# Design review: an antibody Fv against a Bacillales post-transcriptional regulator

The target is a post-transcriptional regulator from Bacillales; the sequence may be one domain of it.

Target sequence: MSEKELMRCIEDLCNIKAEEFRMYGYENVTGEQIWACVSENYRRGWPRLNRLVNDIMSLKANRFMNWLMLSVYKD

Starting binder, heavy chain (HC) and light chain (LC): VH: EVQLVESGGGLVQPGGSLRLSCAASEFTSGFFGMSWVRQAPGKGLEWVSVIRPFGKTYYADSVKGRFTISRDSSKNTLYLQMNSLRAEDTAVYYCARQDGPTGSPYWGQGTLVTVSS VL: DIQMTQPPSPLFASVGDRVTITCRASQSISSSLAWYQQKPGKAPKLLIYKASNLYSGVPSRFSGSGSETEFTLTISSLQPDDFATYYCQQQYSISYTFGQGTKVEIK

Predicted structure:
Amino acid sequence: MSEKELMRCIEDLCNIKAEEFRMYGYENVTGEQIWACVSENYRRGWPRLNRLVNDIMSLKANRFMNWLMLSVYKD
Amino acid sequence: EVQLVESGGGLVQPGGSLRLSCAASEFTSGFFGMSWVRQAPGKGLEWVSVIRPFGKTYYADSVKGRFTISRDSSKNTLYLQMNSLRAEDTAVYYCARQDGPTGSPYWGQGTLVTVSS
Amino acid sequence: DIQMTQPPSPLFASVGDRVTITCRASQSISSSLAWYQQKPGKAPKLLIYKASNLYSGVPSRFSGSGSETEFTLTISSLQPDDFATYYCQQQYSISYTFGQGTKVEIK
Repeated sequence: MSEKELMRCIEDLCNIKAEEFRMYGYENVTGEQIWACVSENYRRGWPRLNRLVNDIMSLKANRFMNWLMLSVYKD
Repeated sequence: EVQLVESGGGLVQPGGSLRLSCAASEFTSGFFGMSWVRQAPGKGLEWVSVIRPFGKTYYADSVKGRFTISRDSSKNTLYLQMNSLRAEDTAVYYCARQDGPTGSPYWGQGTLVTVSS
Repeated sequence: DIQMTQPPSPLFASVGDRVTITCRASQSISSSLAWYQQKPGKAPKLLIYKASNLYSGVPSRFSGSGSETEFTLTISSLQPDDFATYYCQQQYSISYTFGQGTKVEIK
């Protein structure tokens, strides 16, 4: 999988997850915010694709909102 | 380990243009925010610009409208296009990976831009 | 923009001293603060993130504390390698404002 294909896949998954949170009532959640939250764990090492997909799709709303309150991405 | 190398600095006259490049050793750097930070001789660090994952860009007021940050993910390269250069833009320009609340764990060694007549 | 203020430079110290560098924010930034070390001719190095977390590979004599508007970087026993300039940077707002820097010099 090329780098461009991987970035597009990540963006799509993160947008899907952001829509899930918006459906739960968390307004103004964006895919970029989802990715910034999830990728925080990857600064020390890049995961295999299955781990990356699982990390995005299993992200809990309370963990995300807690992270967002402390982040520049809250804009 | 992420390595960042800046290039493209030099001497330019006021009103001139220059494009800086930052080559990243790992493709994964394109999945994080990337920033330009500058330091005028004998002065402190000044944030200049950031490009976030998925492409949003932000600029310091002092450079807005004159500088453009961009990224070519296929080349693992970050760019800063600097137009309408002024003497106060004279600085060492660093690229850095912006890891959200973790700050910037990876920096290049910088490239010097001198704006002088 | 959030203003970050550090004490005037230089701060004079001897090897073995306990050194404390302060940083104040013009508004609350929660714990969204990083500390960097910079030596002449070199890029900054990340020391502390989220106010108190030691970055990987940084010696344990470095520590950070504080929240909201007041933050400190502490070097428990200054080593010769620690004579450098130290910058705080807020990570709360997109402007990513740095303090002016505090230079630690030999007494």

Every structure and every verdict on binding below was computed, not measured in a laboratory. Binder residues carry an HC or LC label and are numbered sequentially along each chain.

## CDR-H2 over target W35

The first variant carried one edit, HC P53Y, in CDR-H2. P53 had packed against target W35. Logged HC P53Y. Predicted affinity for the target: much worse. The model could not place Y53 reliably, so there were no new contacts to interpret. A bulky ring may simply have been hard to fit where a compact proline had sat. The starting design remained the incumbent.

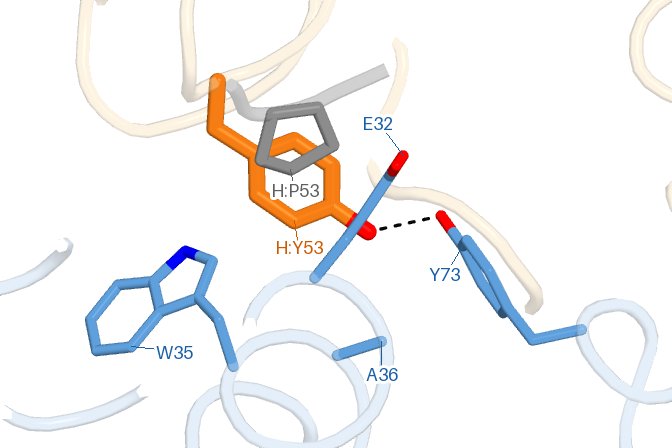
HC P53Y, with the old side chain in gray, the new one in orange and target residues E32, W35, A36 and Y73 in blue. Only one of the repeated predictions is pictured each time, with dashes for its possible hydrogen bonds; only those that persist from model to model count as bonds in the text.

## CDR-H3 beside target R43 and E40

The next edit was HC T102S in CDR-H3, where T102 had packed on target R43. HC T102S on the binder: predicted binding up vs. the incumbent. S102 formed a hydrogen bond to target E40. Elsewhere, HC R52 gained a hydrogen bond to target Y73 and a salt bridge with D75, and HC P101 packed on W67. Serine kept the hydroxyl in a smaller side chain, which probably helped it reach E40. This variant became the incumbent.

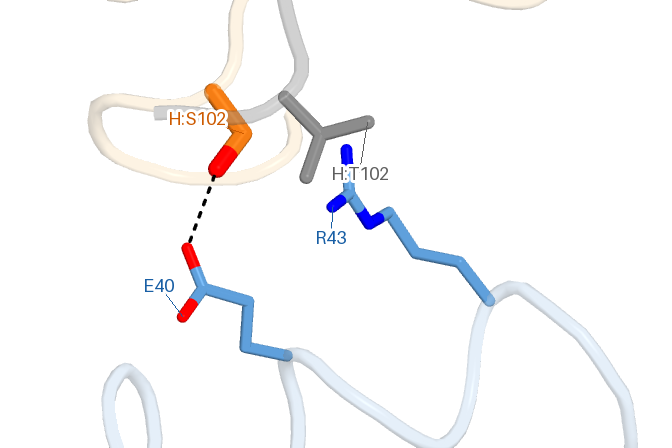
HC T102S, with target residues E40 and R43.

Four edits then came together: HC G30R, HC D99E, LC S30E and LC Y49G. HC D99 had packed on target R43. The others had made only marginal contact: HC G30 with M7, LC S30 with V72 and LC Y49 with R43. The four-edit variant bound the target much worse, probably, by the model's estimate. None of the new residues had a dependable placement, so the contacts neither explained the loss nor singled out an edit. The incumbent stood.

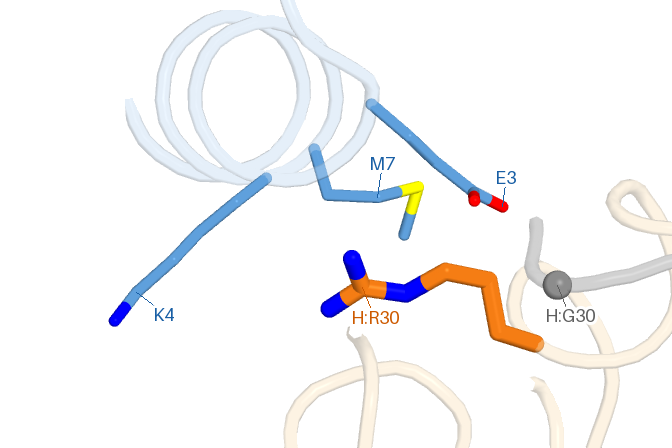
HC G30R, with target residues E3, K4 and M7.

## Both chains along the target's C-terminal tail

The following variant combined HC Y58W, HC G100Y, LC S32L and LC Y55E. HC Y58 had hydrogen-bonded to target D75. HC G100 had grazed Y73, LC S32 had grazed V72, and LC Y55 had no lasting contact. Here's the takeaway for the set: predicted binding improved.

W58 packed on D75 and L32 on S71. Y100 packed on W67 and Y73, and its side chain hydrogen-bonded to the backbone of V72. E55 formed salt bridges with R43 and R44. The likely gain was more aromatic packing plus an acid facing two arginines, though the edits were not separated. All four were carried forward.

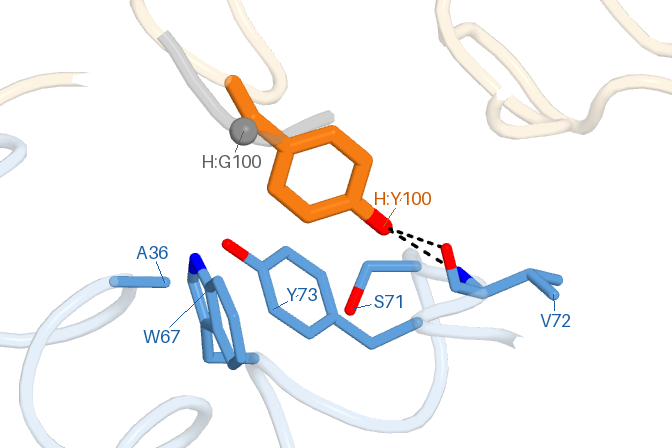
HC G100Y, with target residues A36, W67, S71, V72 and Y73.

Next came HC P101H with LC Y96R. P101 had packed on target E40 and W67, while Y96 had no lasting contact. Logged HC P101H with LC Y96R. Predicted affinity for the target: improved. H101 packed on W67 and L70 and hydrogen-bonded to W67 and S71; R96 only brushed Y73. HC R52 lost its salt bridge with D75, and HC Y100 its hydrogen bond to V72. Histidine could both stack and hydrogen-bond, which plausibly outweighed those losses. The pair joined the incumbent.

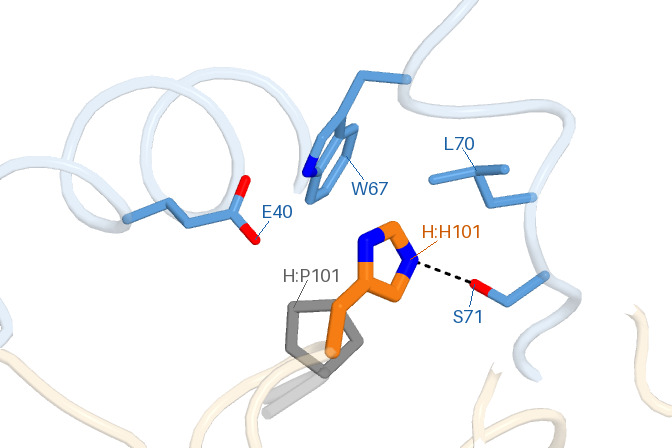
HC P101H, with target residues E40, W67, L70 and S71.

## CDR-H1 and CDR-H3, with the CDR-H2 pocket

One variant paired HC T28G with HC P105D. T28 had packed on target W46, and P105 had lightly touched R43. HC T28G with HC P105D on the binder: predicted binding flat vs. the incumbent. G28 made a backbone hydrogen bond to E3, and D105 formed a salt bridge with R43. Against that, HC F31 no longer packed on W35, HC F32 lost S39 and HC P53 lost M7. The new polar contacts may have been offset by this lost packing. Neither edit was kept.

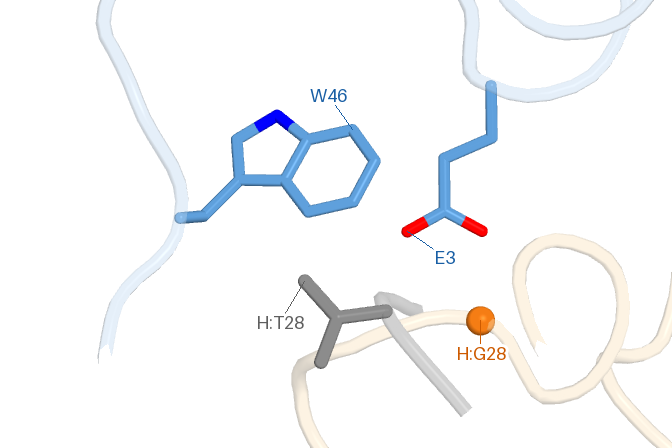
HC T28G, with target residues E3 and W46.

HC T28G returned alongside HC D99S and HC H101R. T28 still packed on target W46, D99 held a salt bridge with R43, and H101 engaged W67, L70 and S71. The three-edit variant bound the target much worse, probably, according to the prediction. G28 again made its backbone hydrogen bond to E3. R101 formed a salt bridge with E40, packed on E40, W67 and S71, and hydrogen-bonded to S71 and the W67 backbone. S99 had no lasting contact. Losing the negative charge beside R43 is a plausible cause, but the edits were not isolated. The incumbent was unchanged.

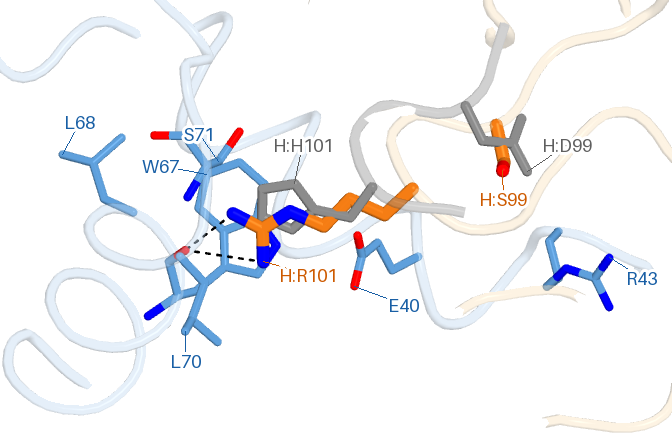
HC H101R and HC D99S, with target residues E40, R43, W67, L68, L70 and S71.

Another variant held HC T28L, HC F54W and HC K56N. T28 had packed on target W46, and K56 had skimmed D75. F54 had filled a pocket formed by M7, I10, E11, C14, G31, E32 and W35. Here's the takeaway for the set: predicted binding deteriorated. W54 kept only E11, E32 and W35, L28 had no lasting contact, and N56 skimmed E32. The larger tryptophan probably fitted the pocket less well, though the other edits could have contributed. None was adopted.

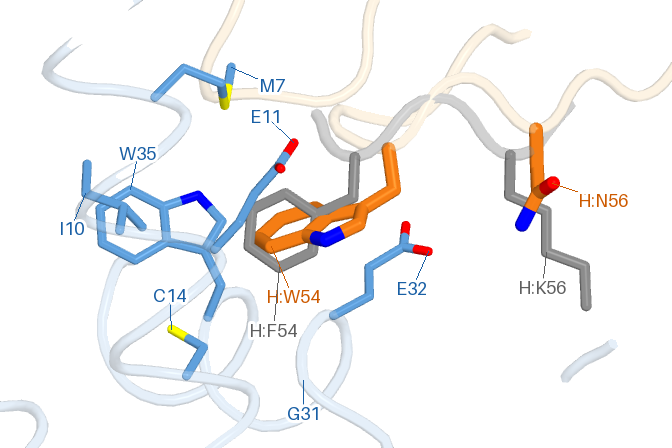
HC F54W and HC K56N, with target residues M7, I10, E11, C14, G31, E32 and W35.

## Light-chain polar contacts and HC D99

HC P105D was then tried with LC S30N and LC I94S. P105 had lightly touched target R43, S30 had brushed L70, and I94 had packed on Y73. Logged HC P105D, LC S30N and LC I94S. Predicted affinity for the target: improved. D105 packed on R43 and formed a salt bridge with it. The N30 side chain hydrogen-bonded to the backbone of L70; S94 kept its packing on Y73 and hydrogen-bonded to the backbone of K74. The added charge pairing and polar contacts plausibly helped as a group. All three edits entered the incumbent.

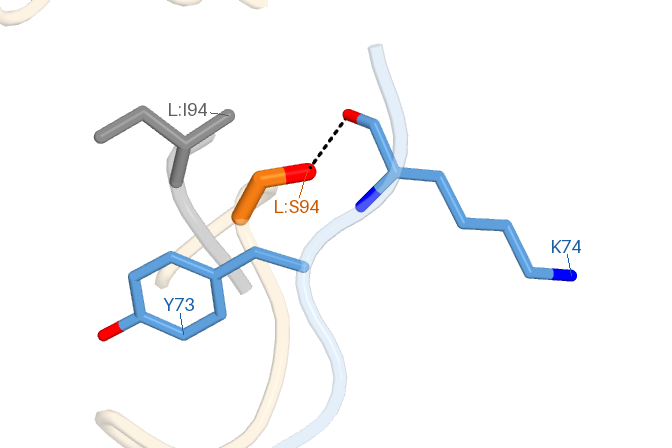
LC I94S, with target residues Y73 and K74.

The next set was HC D99I, HC H101G and LC Q91N. D99 now packed on target R43 with like-charged E40 nearby. H101 engaged W67, L70 and S71, and Q91 made a backbone hydrogen bond to Y73. The set on the binder: predicted binding far down vs. the incumbent. I99 still packed on R43, but G101 merely grazed S71 and N91 had no lasting contact. Removing both the acid and the histidine ring probably hurt, with their shares unknown. The incumbent held.

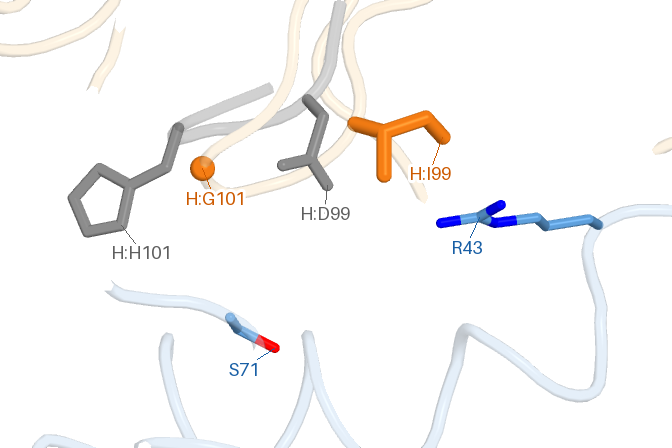
HC H101G and HC D99I, with the old binder laid onto the new pose and target residues R43 and S71.

A further variant joined HC W58H, HC D99F, HC H101L and LC R96S. W58 had packed on target Y73 and hydrogen-bonded to the K74 backbone. D99 and H101 had the contacts just described, and R96 had packed on and hydrogen-bonded to Y73. This variant bound the target much worse, probably, in the model's view. H58 packed on D75, F99 on E40 and R43, and L101 on W67 and S71, with a backbone hydrogen bond to E40. S96 had no lasting contact. The greasy replacements at 99 and 101 gave up polar character, a possible reason among several. The incumbent was retained.

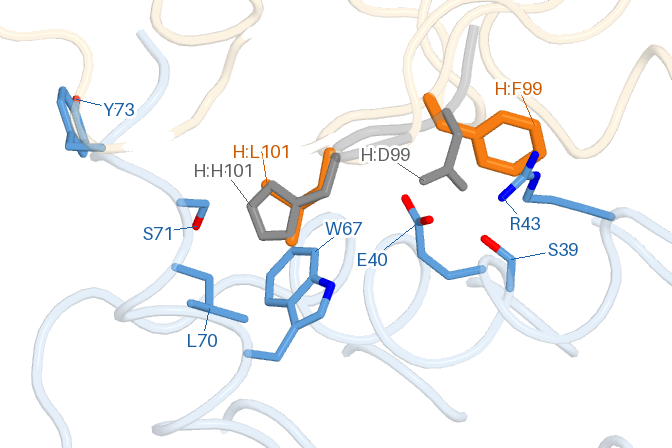
HC H101L and HC D99F, with target residues S39, E40, R43, W67, L70, S71 and Y73.

HC D99K was tested alone, at the same spot beside target R43 and E40. Here's the takeaway for HC D99K: predicted binding deteriorated sharply. The K99 side chain hydrogen-bonded to the backbones of E40 and Y42, while HC F32 lost its packing on Y42 and R43. Placing a positive charge near R43 was probably unfavorable. The incumbent kept D99.

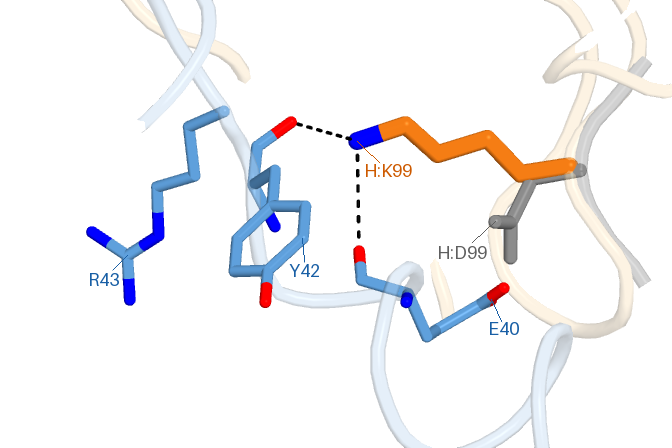
HC D99K, with target residues E40, Y42 and R43.

## CDR-L1 at target L70, and the CDR-H1 edge

LC N30L was also a single edit; the N30 side chain had hydrogen-bonded to the backbone of target L70. Logged LC N30L. Predicted affinity for the target: worse. L30 packed on L70 instead, and HC K56 lost its salt bridge with D75. Leucine's side chain could not replace the polar contact, a likely contributor. N30 stayed.

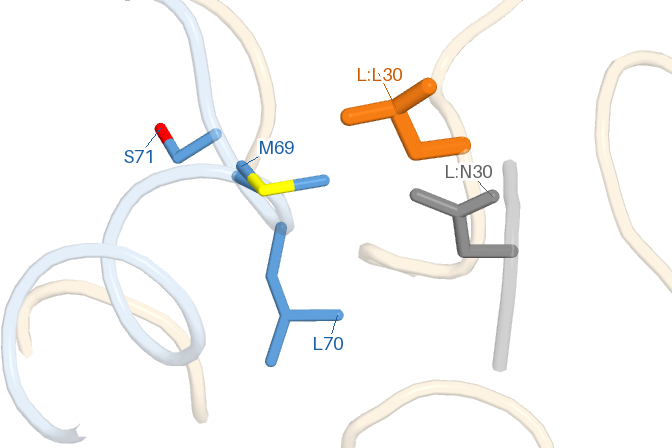
LC N30L, with target residues M69, L70 and S71.

Four edits followed: HC G30Q, HC F32L, HC D105Y and LC E55I. G30 had barely met target M7, and F32 had packed on Y42, R43 and W46. D105 had paired with R43, and E55 with R43 and R44. The set on the binder: predicted binding far down vs. the incumbent. The binder settled in a different pose. L32 packed on A36, Q30 grazed W46, and Y105 and I55 had no lasting contact. Losing two acids near the arginines may have mattered, but the shift prevents assigning blame. The incumbent carried on.

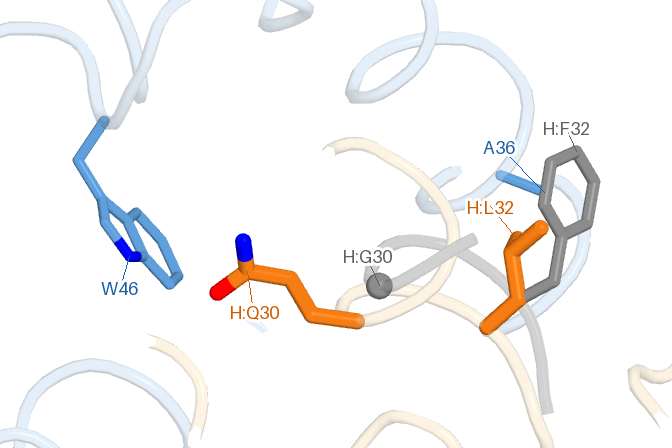
HC F32L and HC G30Q, with the old binder laid onto the new pose and target residues A36 and W46.

## The heavy-chain center

HC P53K revisited the proline packed on target W35. The P53K variant bound the target much worse, probably, as modelled. K53 kept W35, formed a salt bridge with E11 and made a backbone hydrogen bond to E32. Yet HC F54 lost M7 and I10, and HC R52 lost its salt bridge with E32. The new charge pair probably did not repay those losses. P53 remained.

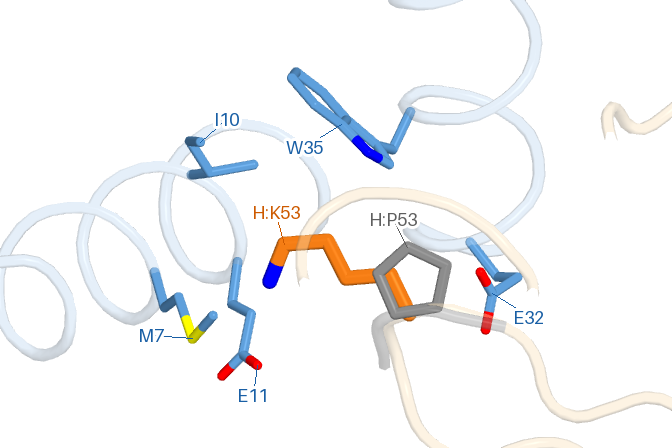
HC P53K, with target residues M7, I10, E11, E32 and W35.

The last variant combined HC R97E and HC Y100D. The R97 side chain had hydrogen-bonded to the backbone of target R43. Y100 had packed on A36, W67 and Y73, with a backbone hydrogen bond to Y73. Here's the takeaway for the pair: predicted binding deteriorated sharply. E97 packed on R43 and formed a salt bridge with it; D100 kept A36 and Y73 but lost W67. Losing the aromatic ring was a likely cost, although R97E was not tested separately. Neither edit was carried forward.

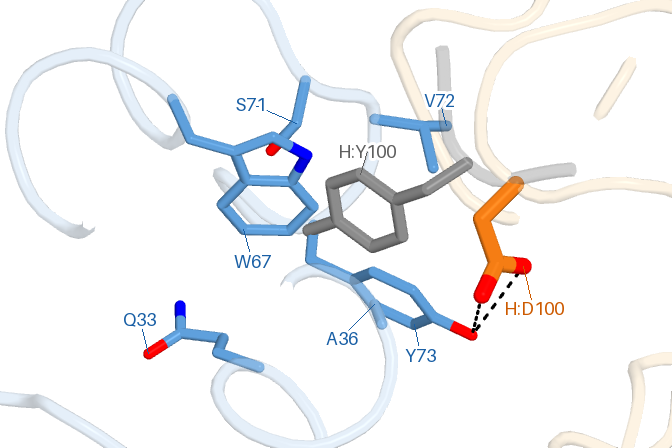
HC Y100D, with target residues Q33, A36, W67, S71, V72 and Y73.

## The final design

The best design overall was the variant that added HC P105D, LC S30N and LC I94S to the earlier accepted edits. Its predicted binding was far better than the starting design's, and its modelled interface was confident.

Final binder, HC and LC: VH: EVQLVESGGGLVQPGGSLRLSCAASEFTSGFFGMSWVRQAPGKGLEWVSVIRPFGKTWYADSVKGRFTISRDSSKNTLYLQMNSLRAEDTAVYYCARQDYHSGSDYWGQGTLVTVSS VL: DIQMTQPPSPLFASVGDRVTITCRASQSINSLLAWYQQKPGKAPKLLIYKASNLESGVPSRFSGSGSETEFTLTISSLQPDDFATYYCQQQYSSSRTFGQGTKVEIK

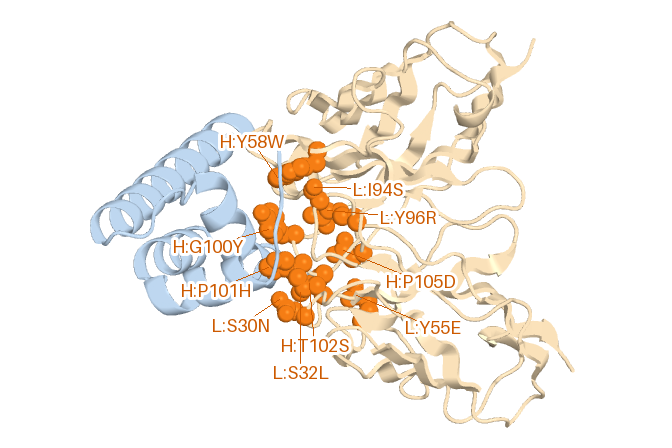
The whole final complex, with the target in pale blue, the binder in pale orange and side chains that differ from the start as orange spheres.

## What this target wants from a binder

The predictions favor a heavy chain that buries aromatic side chains in the target's hydrophobic surface. HC F31 and F54 reach M7, I10 and W35, and F54 also meets C14. Keep F54 unless a replacement can fill the same pocket; tryptophan covered less of it, in a variant with other changes. Beside it, keep HC P53: tyrosine and lysine each looked much worse as single edits.

Near R43 and R44, the predictions favor acids at HC D99, HC D105 and LC E55. The clearest warning is against lysine at HC 99. Serine, isoleucine, phenylalanine and even glutamate there also accompanied large losses, but always with other edits.

Toward W67 and the C-terminal tail, aromatic residues with polar groups suit HC 100 and 101, where tyrosine and histidine served the final design. Replacements there failed only in combinations, so their individual costs remain open. On the light chain, polar side chains suit the exposed backbone: N30 at L70, where leucine alone was worse, and S94 at K74. R96 adds contact with Y73.

Above all, the predictions favor checking what a new contact displaces. Several variants gained salt bridges or hydrogen bonds and still looked worse.